# Recognition of ornithine decarboxylase antizyme by a nanobody

The target was ornithine decarboxylase antizyme from the nematode Pristionchus pacificus, possibly a single domain of the full protein. Its site combined strand residues with neighboring loops and the edge of a helix.

Target sequence: MSSSIVLSNNNSNSNSMSMIGQSPPCCSDVPNTPASEEMTRMVKNVVASWEWVPLGKDKVGIIIPADQDHRQVHKSRFVDLLEFCDETMKVKEVIAVFGRADLTVAAGFPRTLRYVGFRVVAPENFPPTLDATTHFAMTYVV

Starting nanobody: DVQLVESGGGLVQPGGSLRLSCAASESLSSKEYLAWYRQGPGEQRELVAVIRSGSLTIYADSVKGRFTISRDNAKNMVYLLMSNLRPEDTAVYYCNRLNSGPWGQGTQVTVSS

Backbone model:
């Protein structure tokens, strides 16, 4: 039995800068849609001082203060963030990013991440967007 | 509230250079991340470059090697030096604290067709 197919056509012409068309991903490999706005909200909901950046097509960085006290981290919200990265953002790795010069052994938060399942990223494995001489990174494969 | 005002946009030829400036209304902590974003025609806003201190920089892959972000804390200024410009770099450029709003008016960069 034949079926009719309705094709969606944009008939915009002279001023066809219509917002209805799809914009391809621009310079970021991570979606920068309403999901990106939700990502910001999810990150800030874990710890208000945290930030995030795209680090490639399937990687996202969470920027964490070197002196982060593990007791201030909302653990269930952190789990929710990791699930969001996997299920909605479709990333393969979540990378915790620290300024290398700011780290101290006494801060201890990288150690806490180790127990959660994060692993240190060797400098040769850094994403190209991130400089290993100035940053320290740990990755969680989602 | 800190206001960030972009300037320095304009029309340039492909292969040309341009420096964007961003003036903050008050001192910003040296520990804060500041960023340039851009939004092309019909596109969503995207991150271009990030800086906290002079050596803590992150660049979008598409601009790496062509764009340089810098920061002058004494003048409360952030800069984006753009070199070897391409038509794909045409956009309104915005400066802000990383992952923050609200947004200013931005500054238009047009790389001639």
């Amino acid at each position: 039995m034949s079926s009719s197919i309705v094709l969606s056509n944009n008939n915009s012409n002279s001023n066809s800068m219509s917002m209805i068309g799809q914009s391809p991903p621009c310079c970021s490999d991570v979606p920068n849609t309403p999901a990106s706005e939700e990502m910001t909200r999810m990150v800030k909901n874990v710890v208000a001082s945290w930030e995030w950046v795209p680090l490639g097509k399937d990687k996202v960085g969470i920027i964490i203060p070197a002196d982060q006290d593990h007791r201030q981290v909302h653990k269930s919200r952190f789990v929710d963030l990791l699930e969001f990265c996997d299920e909605t953002m479709k990333v393969k790795e979540v990378i915790a990013v620290f300024g290398r010069a700011d780290l101290t052994v006494a801060a201890g938060f990288p150690r806490t991440l180790r127990y959660v399942g994060f692993r240190v990223v060797a400098p040769e494995n850094f994403p190209p967007t991130l400089d290993a001489t100035t940053h320290f990174a740990m990755t969680y494969v989602v | 509230d800190v206001q960030l005002v972009e300037s320095g946009g304009g029309l340039v030829q492909p292969g040309g250079s341009l420096r964007l400036s961003c003036a903050a209304s008050e001192s910003l902590s040296s520990k804060e991340y500041l960023a340039w974003y851009r939004q092309g025609p019909g596109e969503q806003r995207e991150l271009v470059a990030v800086i906290r201190s002079g050596s803590l920089t992150i660049y979008a892959d598409s601009v790496k090697g062509r764009f340089t972000i810098s920061r002058d804390n004494a003048k409360n200024m952030v800069y984006l030096l753009m070199s070897n410009l391409r038509p794909e770099d045409t956009a309104v450029y915005y400066c802000n604290r990383l992952n923050s709003g609200p947004w200013g008016q931005g500054t238009q960069v047009t790389v001639s067709s």

All structures and outcomes described here were computed, and none was measured in an assay. Residues are numbered sequentially along each chain, not by an antibody scheme. Every swap was made in the nanobody, and each mutant was built from and compared with the incumbent, the best design up to that point.

## 1. Y59N/L98Y

With Y59N/L98Y, predicted binding fell sharply. In CDR3, L98 had rested against the target's E51 and V53, while Y59 in CDR2 only grazed target T129. The mutant had no reliable pose. Tyrosine may have been too bulky for the leucine's place, but the two swaps were not separated.

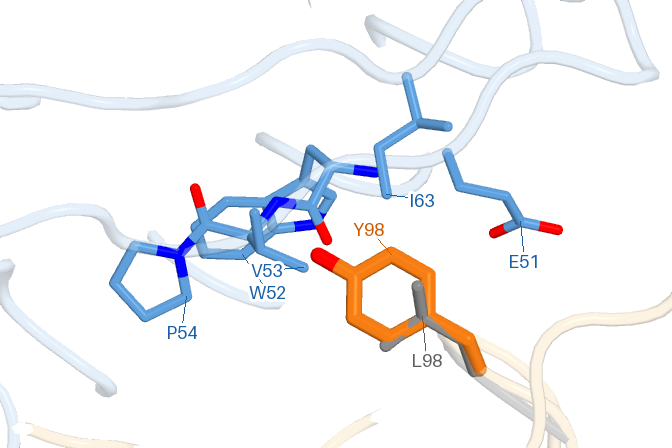
L98Y overlaid on the earlier pose near target E51, V53 and I63, with the old side chain gray, the new one orange and target residues blue. The close-ups each come from a single predicted structure, whose polar contacts are dashed; the description keeps to bonds found in a majority of the models.

## 2. Y33W/S55F

Following Y33W/S55F, modelled binding was greatly reduced. Y33 in CDR1 had leaned on target I63, and S55 in CDR2 had brushed target T134. No trustworthy arrangement emerged for the mutant. Both swaps added aromatic bulk, so either could have crowded the interface.

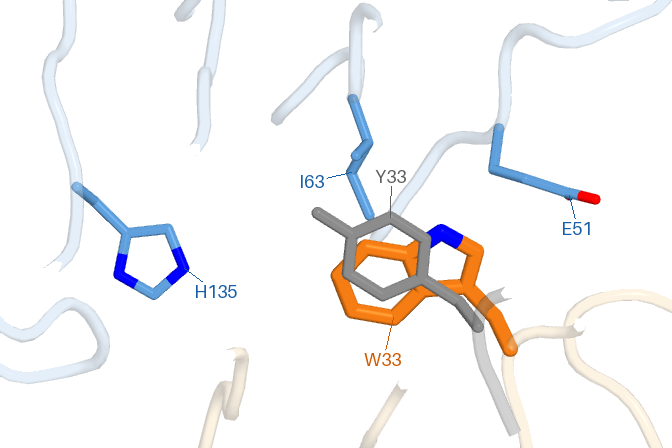
Y33W beside target E51, I63 and H135.

## 3. L98I

Once L98I was made, the predicted interaction was severely undermined. Leucine had packed against target E51 and V53, but its isomer left the complex without a dependable pose. Hydrophobicity alone was evidently insufficient: isoleucine branches closer to the backbone, which may have spoiled the fit.

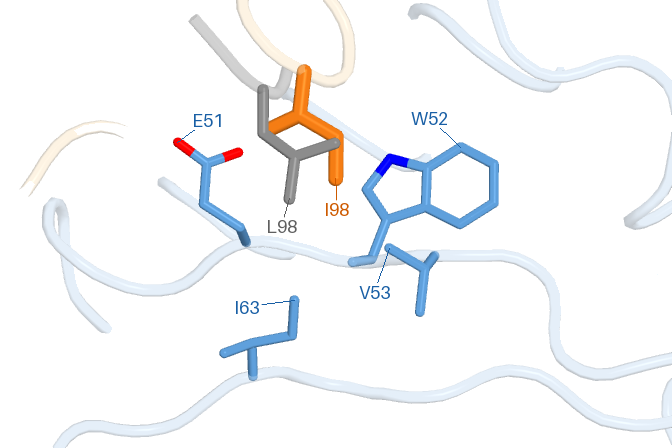
L98I beside target E51, W52, V53 and I63.

## 4. S55N

Predicted binding went up with S55N, and this mutant became the incumbent. Asparagine, like serine, made only glancing contact with target T134. The pose shifted, however, bringing L56 against target G99 and giving Y59 a backbone-to-backbone hydrogen bond with target T129. The benefit was probably indirect, arising from how CDR2 settled.

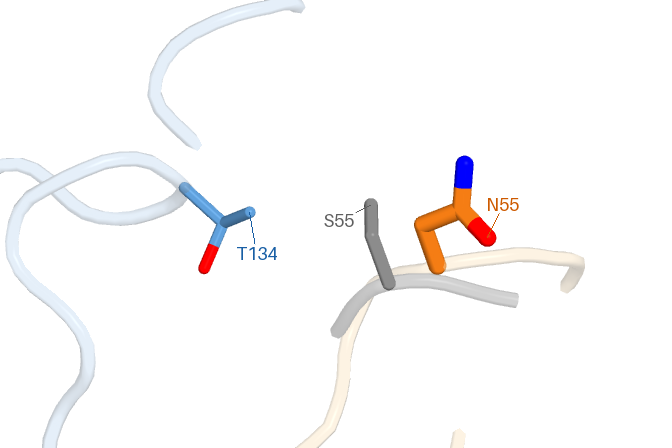
S55N beside target T134.

## 5. Y59F/L98R

Following Y59F/L98R, computed binding was much reduced, and no credible pose remained. Phenylalanine could in principle have kept the backbone bond from Y59 to target T129. Arginine was the likelier culprit, since it put a long, charged side chain where leucine had covered target V53, and the nearby acidic E51 apparently offered no rescue.

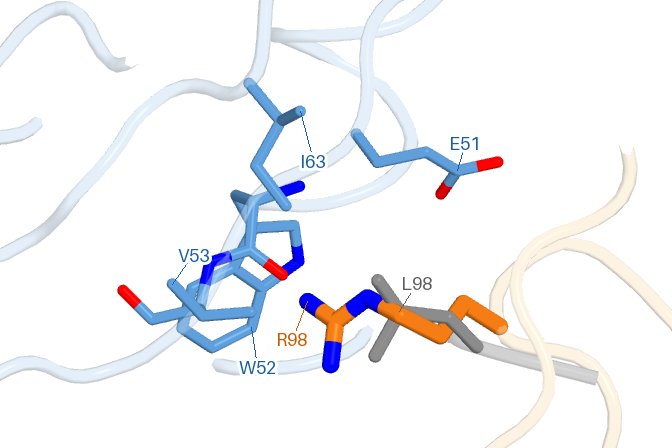
L98R overlaid on the earlier pose near target E51, V53 and I63.

## 6. T57P/Y59E

Once T57P/Y59E was made, the modelled interaction was badly weakened. CDR2 position 57 still only skimmed target H135, but position 59 lost its backbone bond to target T129. As the pose moved, the R52 salt bridge to target D102, the L56 contact with target G99 and an N99 hydrogen bond to target W52 also disappeared. Proline's rigidity or glutamate's charge may have displaced CDR2.

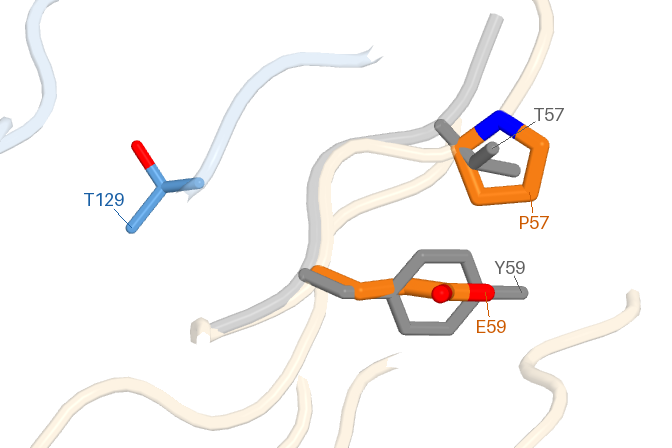
T57P/Y59E near target T129, with the old binder overlaid on the new pose.

## 7. R52H/L98I

Predicted binding dropped steeply with R52H/L98I. In CDR2, the shorter, mostly neutral histidine found no lasting partner to replace arginine's salt bridge with target D102. I98 still met target E51 and V53, but in the altered pose framework L47 left target P54 and N99 lost a hydrogen bond to target W52. Since L98I was damaging alone, histidine's share was uncertain.

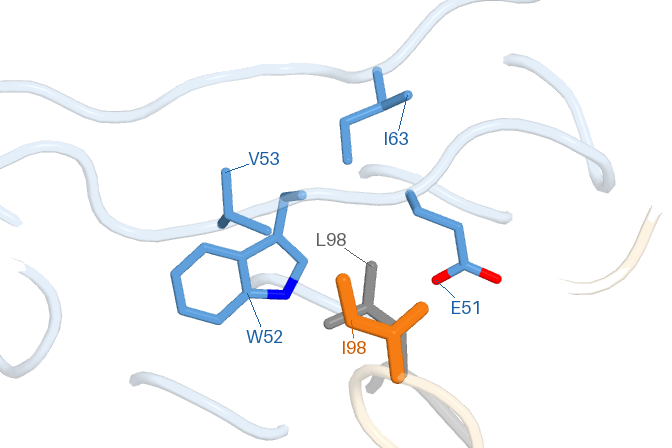
L98I beside target E51, W52, V53 and I63.

## 8. Y33G/L56N

Following Y33G/L56N, predicted binding was enhanced, and the incumbent changed again. Y33 had by then been packing on target E51 and I63, whereas G33 hydrogen-bonded to E51 through its backbone. N56 only brushed target G99, where leucine had packed, along with T134 and H135.

In the new pose, R52 abandoned target D102 to pair with E51 and lie against I63, while N99 gave up hydrogen bonds to target E51 and W52. Removing the tyrosine ring plausibly made room for the arginine, although neither swap was tested alone.

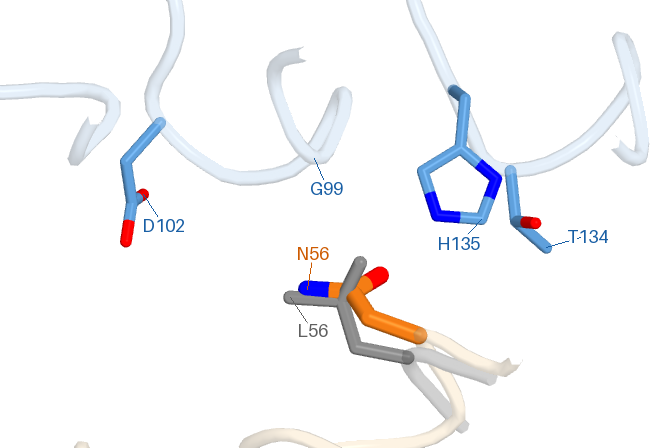
L56N beside target G99, D102, T134 and H135.

## 9. G33I/R52K

Once G33I/R52K was made, the computed interaction was weakened. I33 packed on target E51 and I63 in place of glycine's backbone bond. K52 lacked arginine's contacts with both and merely grazed target P65. The shifted pose added hydrogen bonds from N56 to target H135 and from N99 to target E51, but these did not compensate. Isoleucine may have taken the space that the basic side chain needed.

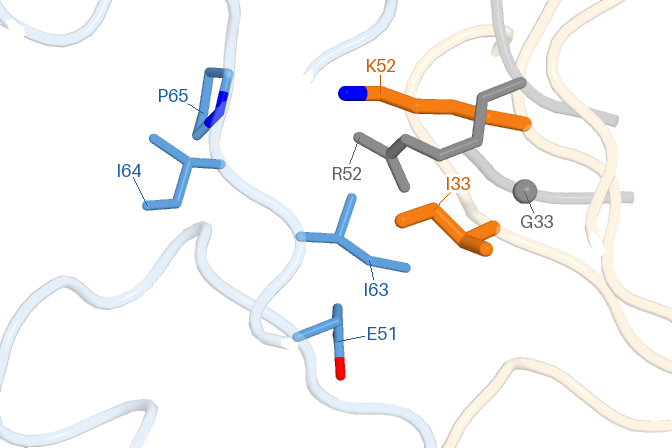
G33I/R52K beside target E51, I63 and P65.

## 10. G33A/N99Q

With G33A/N99Q, predicted binding declined drastically, and the complex could not be placed with confidence. G33 had bonded to target E51, while N99 in CDR3 had packed on target T40 and W52 and bonded to the W52 backbone. Each swap added just one carbon, suggesting little spare room at one or both positions.

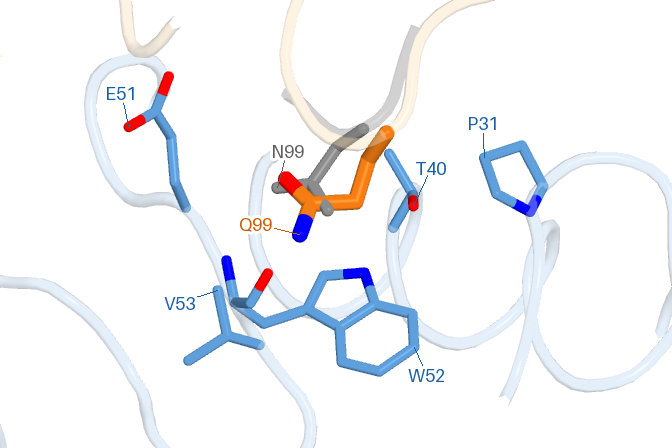
N99Q overlaid on the earlier pose near target T40, E51 and W52.

## 11. R52K/G54A

Following R52K/G54A, modelled binding was enhanced, making this mutant the incumbent. K52 preserved arginine's salt bridge to target E51 and its packing on I63, and N56 gained a hydrogen bond to target H135. A54 in CDR2, like glycine, made no persistent contact, though it may have steadied the loop. The swaps shared the credit, but the contrast with mutant 9 suggested that lysine could reach E51 when position 33 stayed open.

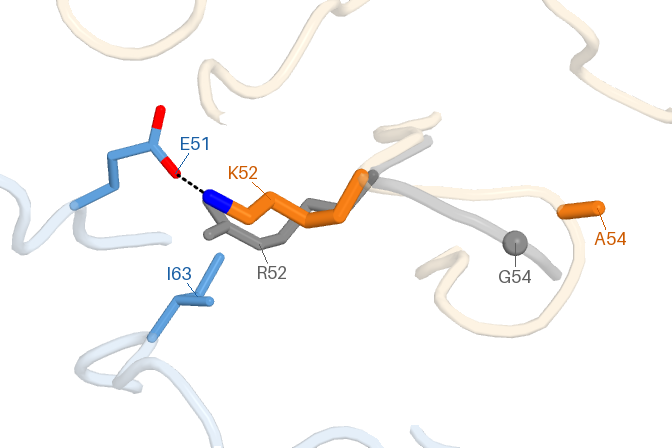
R52K/G54A near target E51 and I63.

## 12. K52V/L98I

Once K52V/L98I was made, the predicted interaction was heavily undermined. Valine still touched target I63 but could not form a salt bridge with E51, and I98 kept target E51 while losing V53. The nanobody shifted, so that N55 met target A101, I58 left target T129 and N99 left target E51. Losing the charge probably hurt, but L98I again confounded the comparison.

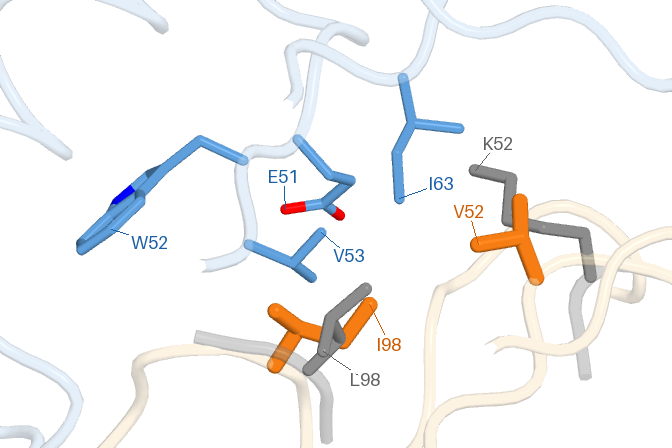
K52V/L98I beside target E51, V53 and I63.

## 13. Y59S/N99R

Computed binding went far down with Y59S/N99R, and no convincing pose was found. Y59 had bonded to target T129, and N99 had nestled among target T40, E51 and W52. Arginine may have been too long to reproduce asparagine's bond to the W52 backbone, or losing the tyrosine ring may have loosened CDR2.

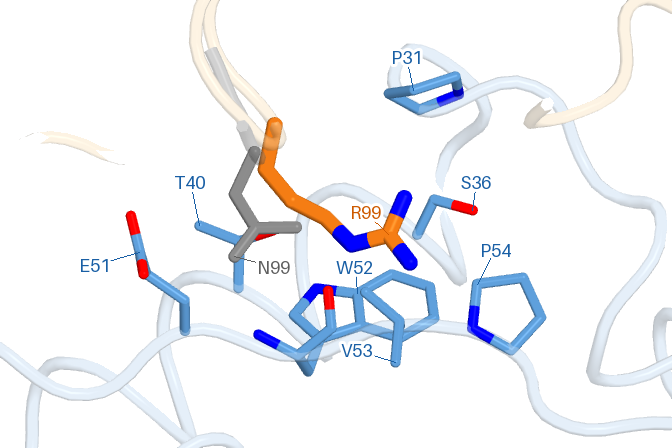
N99R overlaid on the earlier pose near target T40, E51 and W52.

## 14. L98S/N99S

Following L98S/N99S, predicted binding was markedly reduced, with no well-defined complex. L98 and N99 had together covered target E51, W52 and V53. Two serines probably offered too little nonpolar surface and too short a reach to hold that strand.

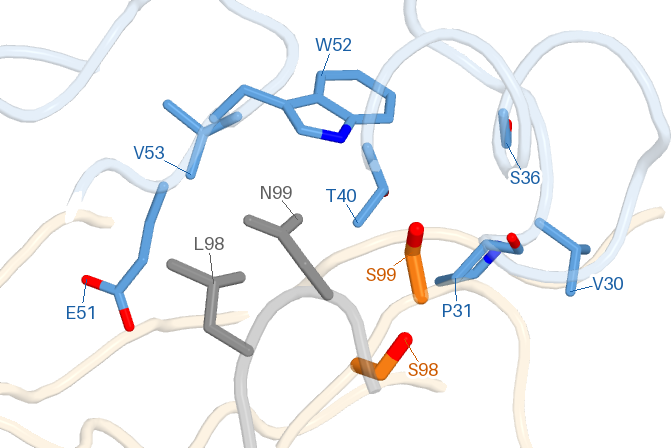
L98S/N99S overlaid on the earlier pose near target T40, E51, W52 and V53.

## 15. I58V

Once I58V was made, the modelled interaction was weakened. In CDR2, I58 had spanned target I63, T129 and L130, but valine, one carbon shorter, reached only the last two. The pose also moved, separating N99 from target E51. The extra carbon appeared to be needed to fill this hydrophobic patch.

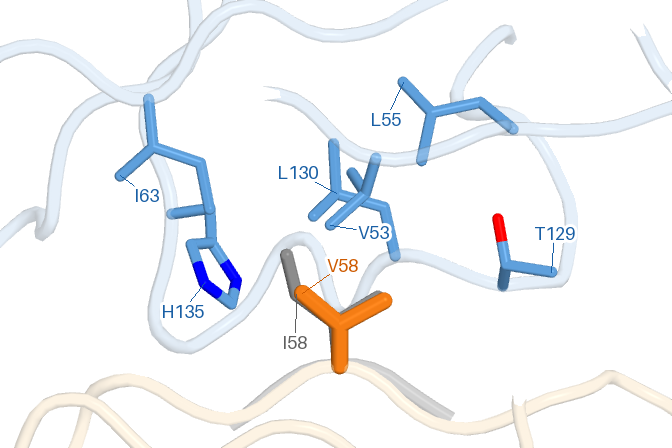
I58V beside target I63, T129 and L130.

## What the target favored

The best design was mutant 11, which carried Y33G/R52K/G54A/S55N/L56N. Its predicted binding was far better than that of the starting nanobody, and its interface was modelled with confidence.

Final nanobody: DVQLVESGGGLVQPGGSLRLSCAASESLSSKEGLAWYRQGPGEQRELVAVIKSANNTIYADSVKGRFTISRDNAKNMVYLLMSNLRPEDTAVYYCNRLNSGPWGQGTQVTVSS

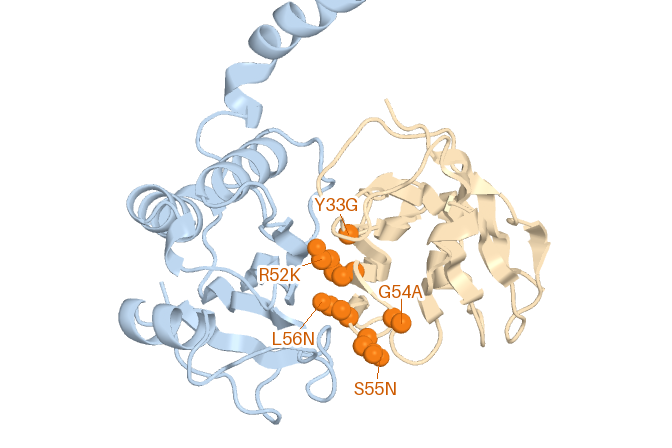
The final complex, with the target pale blue, the nanobody pale orange and side chains that differ from the start as orange spheres.

The predictions favored an interface centered on the target strand from E51 to V53. On the nanobody, this meant a long basic side chain at 52 to pair with E51, glycine at 33 to leave it room, leucine at 98 against V53 and asparagine at 99 to bond with the target W52 backbone.

In CDR2, the preferred design had isoleucine at 58 across target I63 and L130, tyrosine at 59 bonding through its backbone to target T129, and asparagines at 55 and 56, the latter reaching target H135. Unvaried framework residues completed the interface: L47 on target V53 and P54, Y37 and W103 on target P31, Q44 on target V30, and D61 and K64 at the target loop around P128.

The predictions argued most directly against isoleucine at 98 and valine at 58. With less certainty, because those swaps came in pairs, they also disfavored other replacements at 98, changes at 59 or 99, added bulk at 33 and loss of the positive charge at 52.